Editing a minibinder against the flagellar chaperone FliS

A lone tryptophan marked the site on FliS, a flagellar secretion chaperone from Gammaproteobacteria. Around it lay nonpolar helical side chains and a loop rich in glycine and charged residues. The starting design, an 87-residue minibinder, laid its second helix across this surface.

Target sequence: MYTKTGNSAYTAVSLDSQITGATPHQLIVLLYDGAINAMKRAEIYFQSGNIARRGEMISRAINIIDNGLRAGLDHEKGGKIAEELESLYDYISRTLLEANLNKSGEKLPHLIALMTGMAETWQAIAPQQKQVKHG

Starting binder: MAKKYSLEELEKIIEELKKAAKSDDDEFAVVNLIALAILYLFAVNSGLVSESEAKKIIKENIKNYKEKNPGVSSSVFDAFDKWLDSL

Predicted starting complex, target first:
């Protein structure tokens, strides 16, 4: 007996065309959005008491911050200011970890607001839509 | 090559924001504005945007933040605007 009728095969990982064509600035904004989404979901799970999903979302946010945003910093171009930005990322990651360990979501709204403001700034800094050149 | 901004600019705004804060609600705004200052100085030093473009962008972001956060003392935003204008 064979199972030929089970051809629910799907192909193609449908990559978001924005990701494949994204500039470095756009990739950073996507990372911020991912971290913020995870933090907002963790906030919901703090309220509902879902410890497993809370930890999952906190870990996802920390991973994006540490391995995406912090790891991607260009210290040569940023100089000593890049060290301050790295310290800010460390503060956010550590505060998220402490919130999960201490079972207290009281700082999450402030961390979400902090990350949101930074994301809006990054989005505004991203290269402007290309303009038609005029002589 | 010398960077456009140094830690002096950041240290100055940190000090001015702490002086301007009047309540616990201001404390969180101070952290947010310090983060925006860091990001602005980083972006200009990294060559991501020009100084004039960055100033315009940050002024608009601060305007939007202020509208969303009416409980924050105006002195905090005034200190940031003054610092930004001084750059």

Every structure and outcome here was computed, not measured. Each mutant was made from, and compared with, the best design so far, called the parent. Edited residues belong to the binder, and the partners they touched belong to FliS.

1. Asn32, which lay against target Leu114, went to Phe, and Ile38, against Glu84 and Leu85, went to Gln. Modeling suggested that, upon these edits, the binder lost affinity for the target. No reliable pose emerged. Burying a polar amide beside Leu85 may have been costly, though the phenylalanine could also have been responsible.

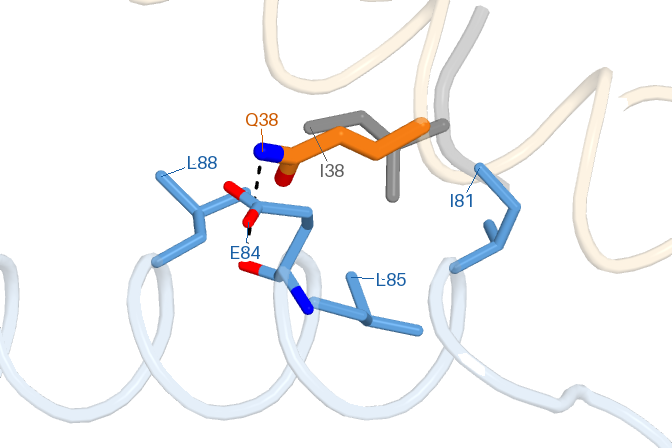
Ile38 to Gln beside target Ile81, Glu84, Leu85 and Leu88, with the old side chain gray, the new one orange and target residues blue. The close-ups each come from a single predicted structure, whose polar contacts are dashed; the text follows the consensus of the predictions, so the two can differ.

2. The edits were Lys3 to Asp, Leu7 to Phe and Ile58 to Leu. Lys3 had hydrogen-bonded to the target's Glu76 backbone and touched Lys77, Leu7 had met Lys80 and Glu84, and Ile58 had grazed Thr121. Introducing them brought a decline in predicted binding. The binder's placement was uncertain, but aspartate cannot donate a side-chain hydrogen bond as lysine can, which may have mattered.

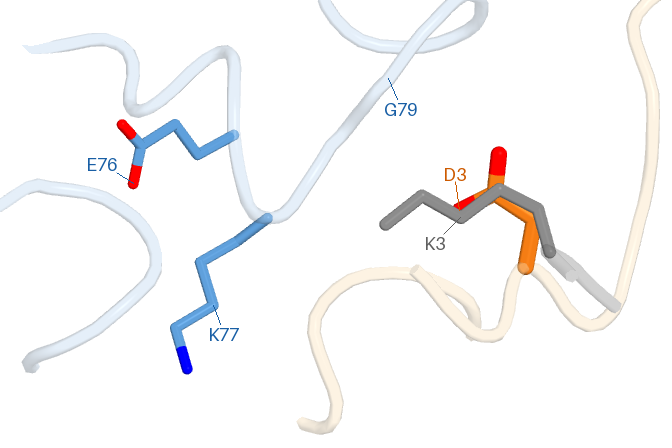
Lys3 to Asp near target Glu76, Lys77 and Gly79.

3. This mutant combined Leu7 to Gln, beside target Lys80 and Glu84, Asn32 to Phe, beside Leu114, and Leu87 to Gln, which had no regular partner. With these edits, the binder was predicted to grip the target worse. There was no trustworthy complex to inspect, although Phe32, shared with the first mutant, became a suspect.

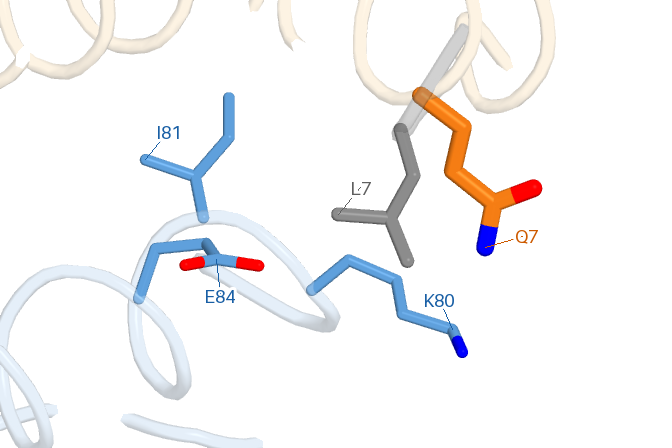
Leu7 to Gln near target Lys80, Ile81 and Glu84.

4. Phe42 went to Tyr and Asn61 to Gln. Phe42, on helix 2, had sat among target Leu73, Gly78, Ala82, Leu85 and Trp122, while Asn61, on helix 3, had hydrogen-bonded to Thr121. Modeling suggested that the binder gained a great deal of affinity, and this mutant became the parent. Tyr42 kept the ring's contacts and added a hydrogen bond to the Asp74 backbone; Gln61 gave up the Thr121 bond and rested against Glu120 and Thr121. A hydroxyl reaching the pocket's polar edge was an attractive explanation, but neither edit was tested alone.

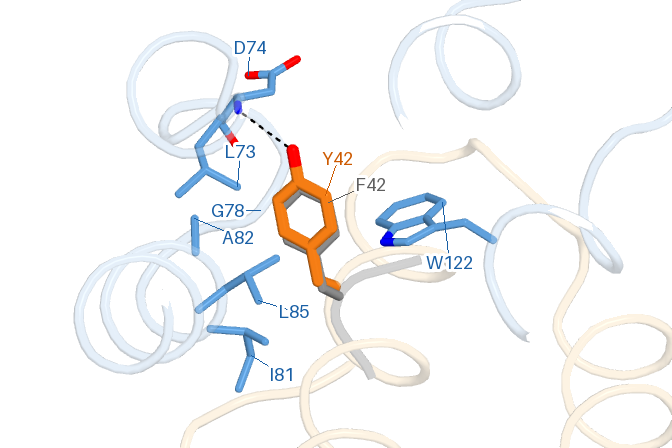
Phe42 to Tyr among target Leu73, Asp74, Leu85 and Trp122.

5. Ser6, Leu36 and Gln61 each went to Ile. Ser6 had brushed target Ile81, Leu36 had skimmed Gly117 and Thr121, and Gln61 had lain on Glu120 and Thr121. Introducing the isoleucines gave a steep decline in computed binding. Ile6 settled on Ile81, though binder Leu10 lost that contact, Ile36 only grazed Thr121, and Ile61 no longer reached Glu120. Perhaps a short, branched side chain suited position 61 poorly.

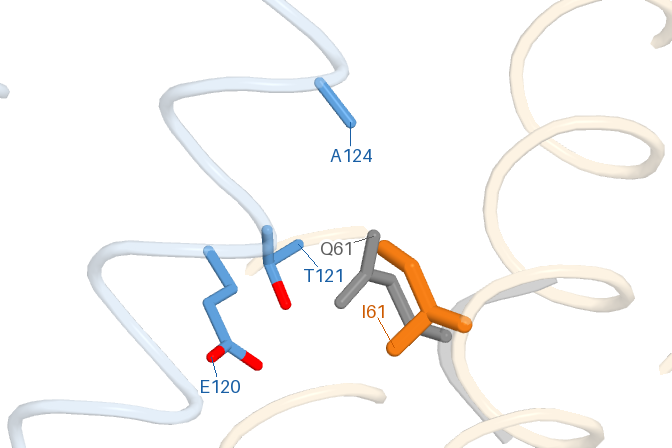
Gln61 to Ile beside target Glu120, Thr121 and Ala124.

6. Ala35, resting on target Met118, went to Gly, and Tyr42, in the pocket by Trp122, went to Leu. With this pair, the binder was expected to grip far worse. It could not be placed with confidence. Leucine lacks both ring and hydroxyl, and glycine tends to loosen a helix, so either could have undermined the central contact.

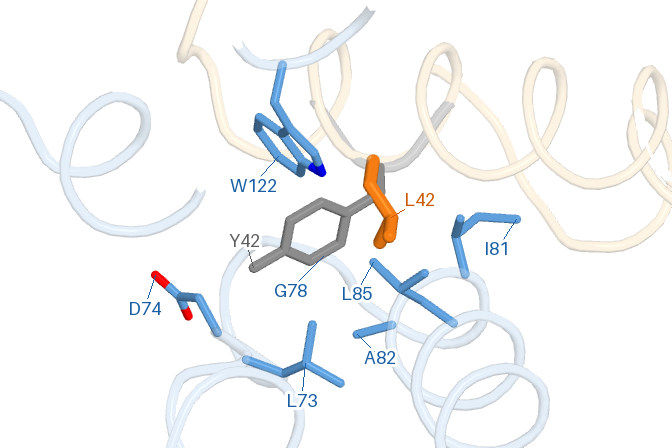
Tyr42 to Leu, laid onto the parent's pose, among target Leu73, Asp74, Leu85 and Trp122.

7. Phe28, against target His110 and Ala113, went to Lys, and Ser46, just touching Asp74, Lys77 and Gly78, went to Met. Modeling suggested that the binder lost much of its affinity. Met46 made fuller contact with Asp74 and Lys77, but Lys28 scarcely reached His110, and binder Leu39 came off target Leu85. Losing the aromatic contact may have outweighed anything gained at the loop.

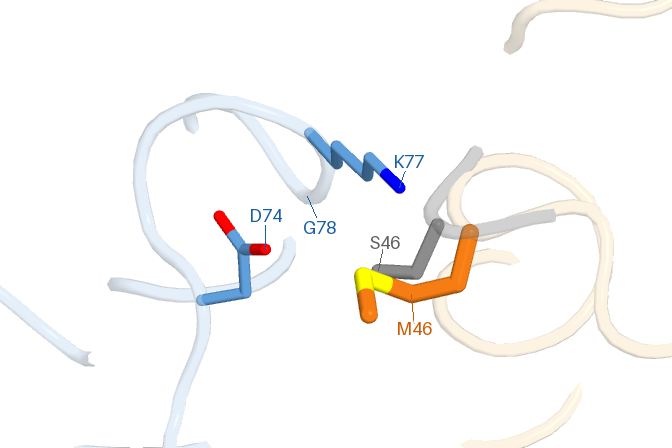
Ser46 to Met beside target Asp74, Lys77 and Gly78.

8. Tyr42, bonded to the target's Asp74 backbone, returned to Phe, while Ser46, at the edge of the same loop, went to Asp. Introducing both produced a large decline in predicted binding, with no dependable pose. The hydroxyl was gone, but the starting design had docked with Phe42, so a new carboxylate near Asp74 probably added to the damage.

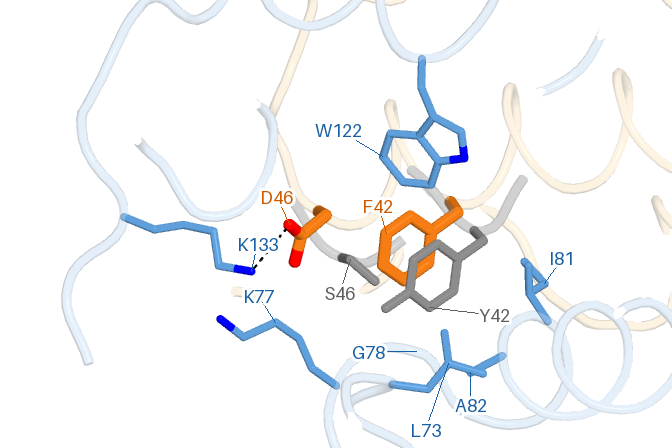
Tyr42 to Phe and Ser46 to Asp near target Leu73, Lys77, Gly78 and Trp122.

9. Lys3 went to His and Asn45 to Asp. Both had hydrogen-bonded to the target loop's backbone, Lys3 at Glu76 and Asn45 at Gly78. With these edits, the modelled grip was far worse. His3 found a substitute bond to the Lys77 backbone, whereas Asp45 kept only glancing contacts. Asparagine and aspartate are nearly the same shape, so the amide's ability to donate a hydrogen bond was plausibly what was missed.

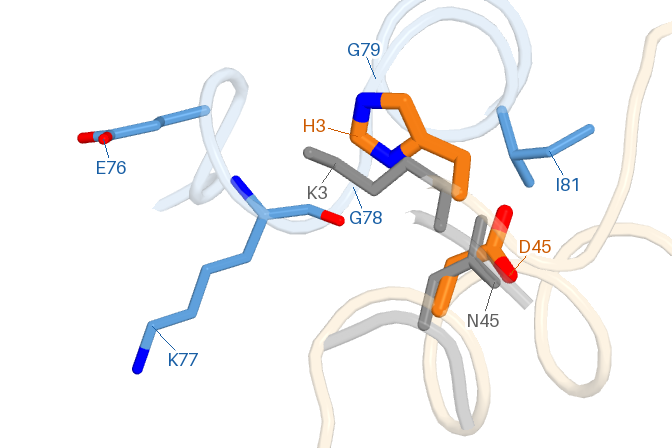
Lys3 to His and Asn45 to Asp along target Glu76, Lys77, Gly78 and Gly79.

10. The edits were Phe28 to Glu, by target His110 and Ala113, Leu41 to Ala, on Ile81, and Ser46 to Leu, at the loop's edge. Modeling suggested that the binder lost affinity. Glu28 hydrogen-bonded to His110, Ala41 still met Ile81, and Leu46 leaned on Asp74 and Lys77. The new contacts apparently did not repay the nonpolar surface removed, and binder Leu39 again left target Leu85.

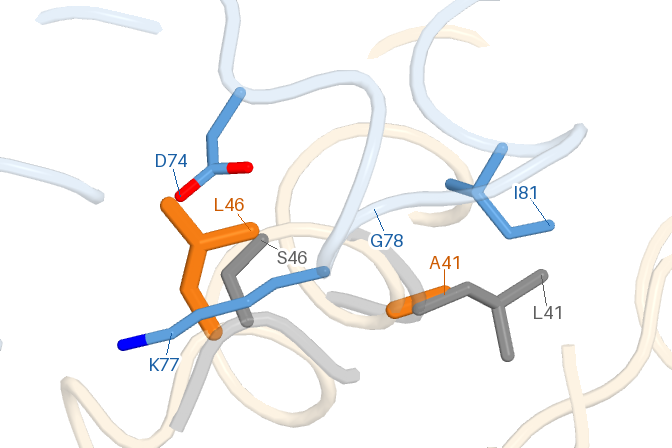
Ser46 to Leu and Leu41 to Ala near target Asp74, Lys77, Gly78 and Ile81.

11. Val31, on target Leu114, went to Ala, and Leu41, on Ile81, went to Phe. Introducing them led to a decline in computed binding. Ala31 hardly reached Leu114, and Phe41 found no additional partner. Binder Leu7 and Leu39 lost target Lys80 and Leu85, respectively, as though trimming one spot and enlarging another had shifted the fit.

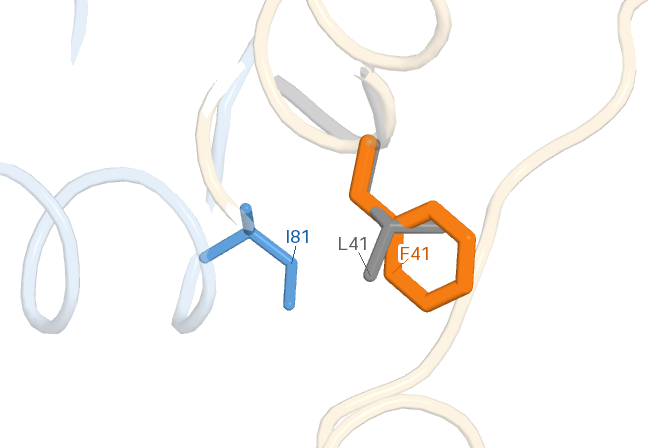
Leu41 to Phe against target Ile81.

12. Ala43, lightly touching target Ile125, went to Gly, and Asn45, bonded to the Gly78 backbone, went to Glu. With both, the binder was predicted to grip far worse. No convincing pose was found. Replacing the amide with an acid again seemed a likely cause, possibly compounded by glycine in the helix.

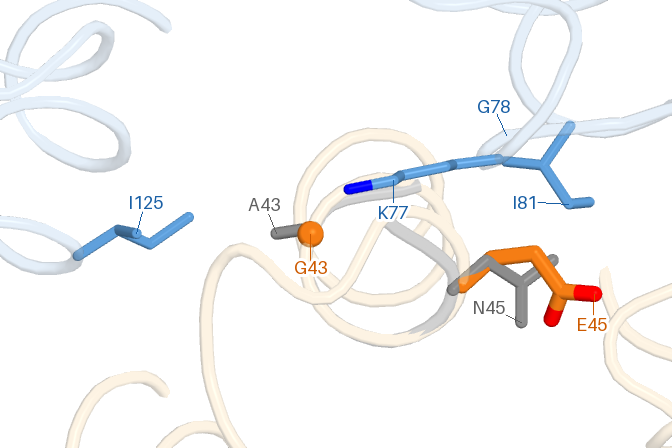
Asn45 to Glu and Ala43 to Gly near target Lys77, Gly78, Ile81 and Ile125.

13. Leu39, among target Leu85, Met118, Thr121 and Trp122, went to Ile, and Asn64, on helix 3 with no lasting partner, went to Lys. Modeling suggested that the binder gained affinity, and both edits passed into the new parent. Ile39 kept all those neighbors except Leu85, and Lys64 likewise found no lasting partner. The contacts did not explain the gain.

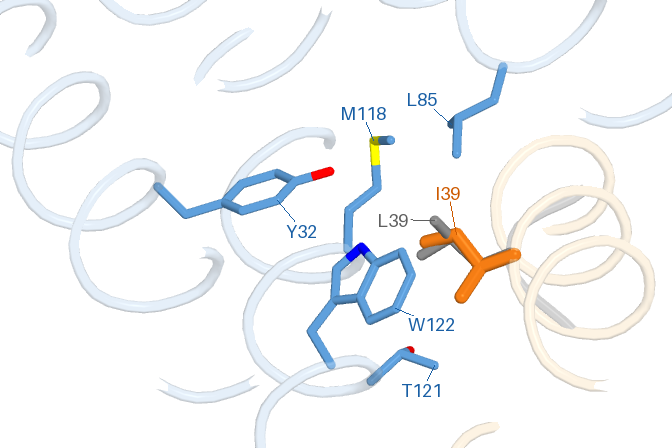
Leu39 to Ile among target Leu85, Met118, Thr121 and Trp122.

14. Tyr42, filling the pocket beside target Trp122, went to Ser, and Ser46, skimming the loop, went to Ala. Introducing these gave a sharp decline in predicted binding. Ser42 merely brushed Ile81 and Trp122, Ala46 had no consistent contact, and binder Leu48 lost Trp122. Extra packing farther along helix 2, on target Leu114 and Thr121, presumably could not offset an emptied pocket.

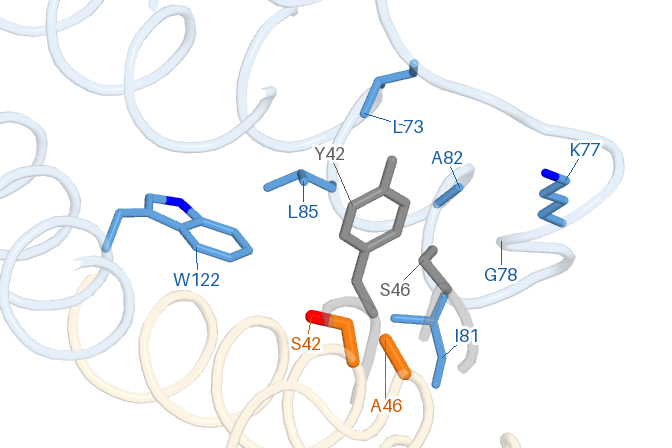
Tyr42 to Ser and Ser46 to Ala near target Leu73, Lys77, Ile81 and Trp122.

15. This mutant carried Ser6 to Asp, Asn45 to Lys and Leu48 to Ile. Ser6 had grazed target Ile81, Asn45 had bonded to Gly78, and Leu48 had spanned His25 and Trp122. With these edits, the binder was expected to grip worse. Asp6 stayed peripheral, Lys45 touched Gly78 without the hydrogen bond, and Ile48 kept only Trp122. Either lost interaction could have accounted for the drop.

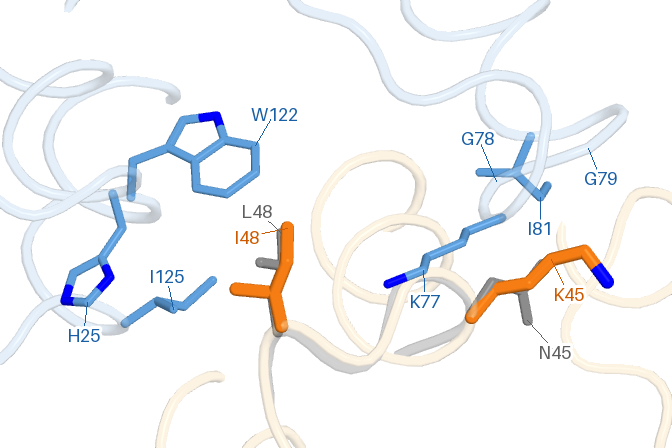
Leu48 to Ile and Asn45 to Lys near target His25, Gly78 and Trp122.

16. Lys3 went to Arg, Leu7 to Gly and Gln61 to Met. In this parent Lys3 had no persistent contact, Leu7 lay on target Lys80 and Glu84, and Gln61 on Thr121. Modeling suggested that the binder gained affinity, making this mutant the parent. Arg3 hydrogen-bonded to the Glu76 backbone and stretched along Lys77, Gly78 and Gly79, Gly7 made only faint contact, and Met61 covered Thr121 and Ala124. Arginine's reach and methionine's flexible, nonpolar chain may both have helped, though their shares could not be separated.

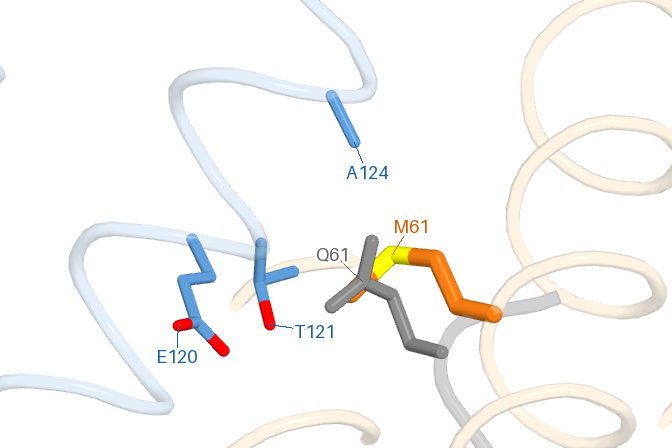
Gln61 to Met beside target Glu120, Thr121 and Ala124.

17. The edits were Leu10 to Ile, on target Glu84, Leu36 to Pro, just touching Thr121, and Val49 to Leu, on Ile125. Introducing them brought a decline in modelled binding. Each kept its partner and some contacts formed elsewhere, but binder Phe28 lost target Ala113, and binder Ile57 lost Ala124 and Ile125. Proline in the middle of helix 2 may have distorted the binding face.

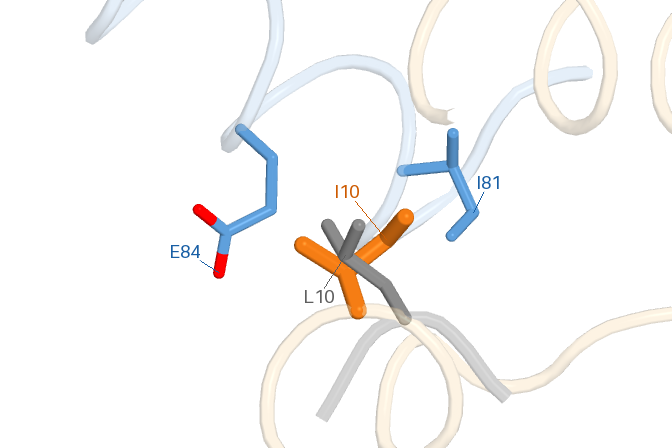
Leu10 to Ile near target Ile81 and Glu84.

18. Val30, with no regular target contact, went to Ala, and Asn32, now only brushing target Ala113 and Leu114, went to Phe. With these, the predicted grip was far worse. Phe32 just skimmed Leu114 and Gly117, while binder Phe28 and Met61 lost Ala113 and Ala124, respectively. The ring may have been too bulky for close seating, consistent with its earlier appearances, although Ala30 could have weakened the fold.

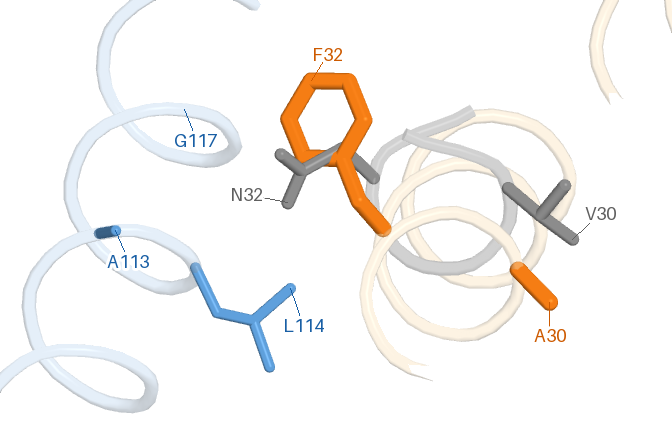
Asn32 to Phe and Val30 to Ala near target Ala113, Leu114 and Gly117.

19. Leu10, on target Glu84, went to Phe; Ala43, now against Trp122, to Val; and Ile58, grazing Thr121 and Ile125, to Leu. Modeling suggested that the binder lost a great deal of affinity. Phe10 and Val43 kept their partners, while Leu58 lost its light contacts. Such small differences did not explain so large a loss, though valine may have crowded the tryptophan.

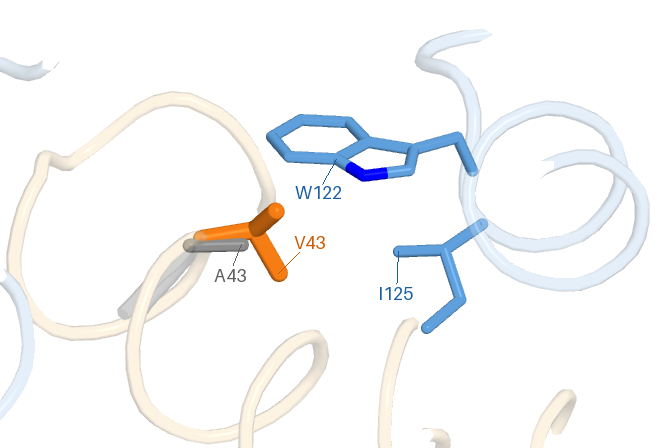
Ala43 to Val beside target Trp122 and Ile125.

The best design was mutant 16, predicted to bind far better than the start, with a confidently modelled interface. It carried Lys3 to Arg, Leu7 to Gly, Leu39 to Ile, Phe42 to Tyr, Asn61 to Met (by way of Gln) and Asn64 to Lys.

Final binder: MARKYSGEELEKIIEELKKAAKSDDDEFAVVNLIALAIIYLYAVNSGLVSESEAKKIIKEMIKKYKEKNPGVSSSVFDAFDKWLDSL

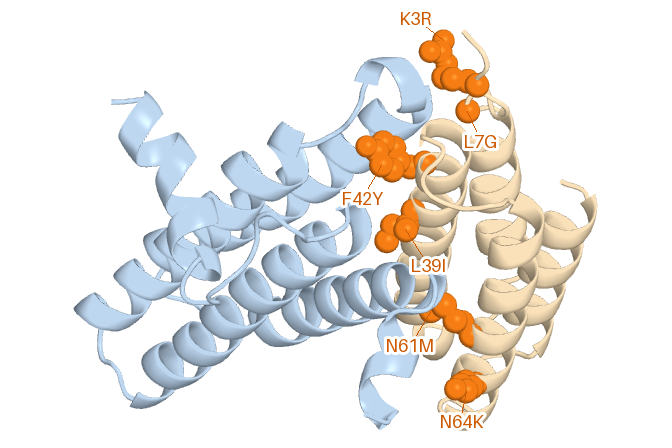
The final complex, with FliS pale blue, the binder pale orange and side chains that differ from the start as orange spheres.

The predictions favored a nonpolar helical face around target Trp122, edged by hydrogen bonds to the loop backbone. Because edits always came in groups, each preference remains an inference. The best supported were tyrosine at binder position 42, filling the pocket and bonding to Asp74, and asparagine at 45, bonding to Gly78. Arginine at 3 extended that hold to Glu76. Binder Ala35, Ile38, Ile39, Leu41 and Ala43 covered target Ile81, Leu85, Met118 and Trp122. Around them, the models favored phenylalanine at 28 against His110, leucine at 48 against His25, and a long, unbranched side chain at 61 over Thr121, with binder Val49 and Ile57 covering target Ile125.

The same predictions argued against losing the ring at 42, placing a charge at 28 or 45, putting phenylalanine at 32, enlarging binder Ala43 or Ser46, and introducing glycine or proline into helix 2.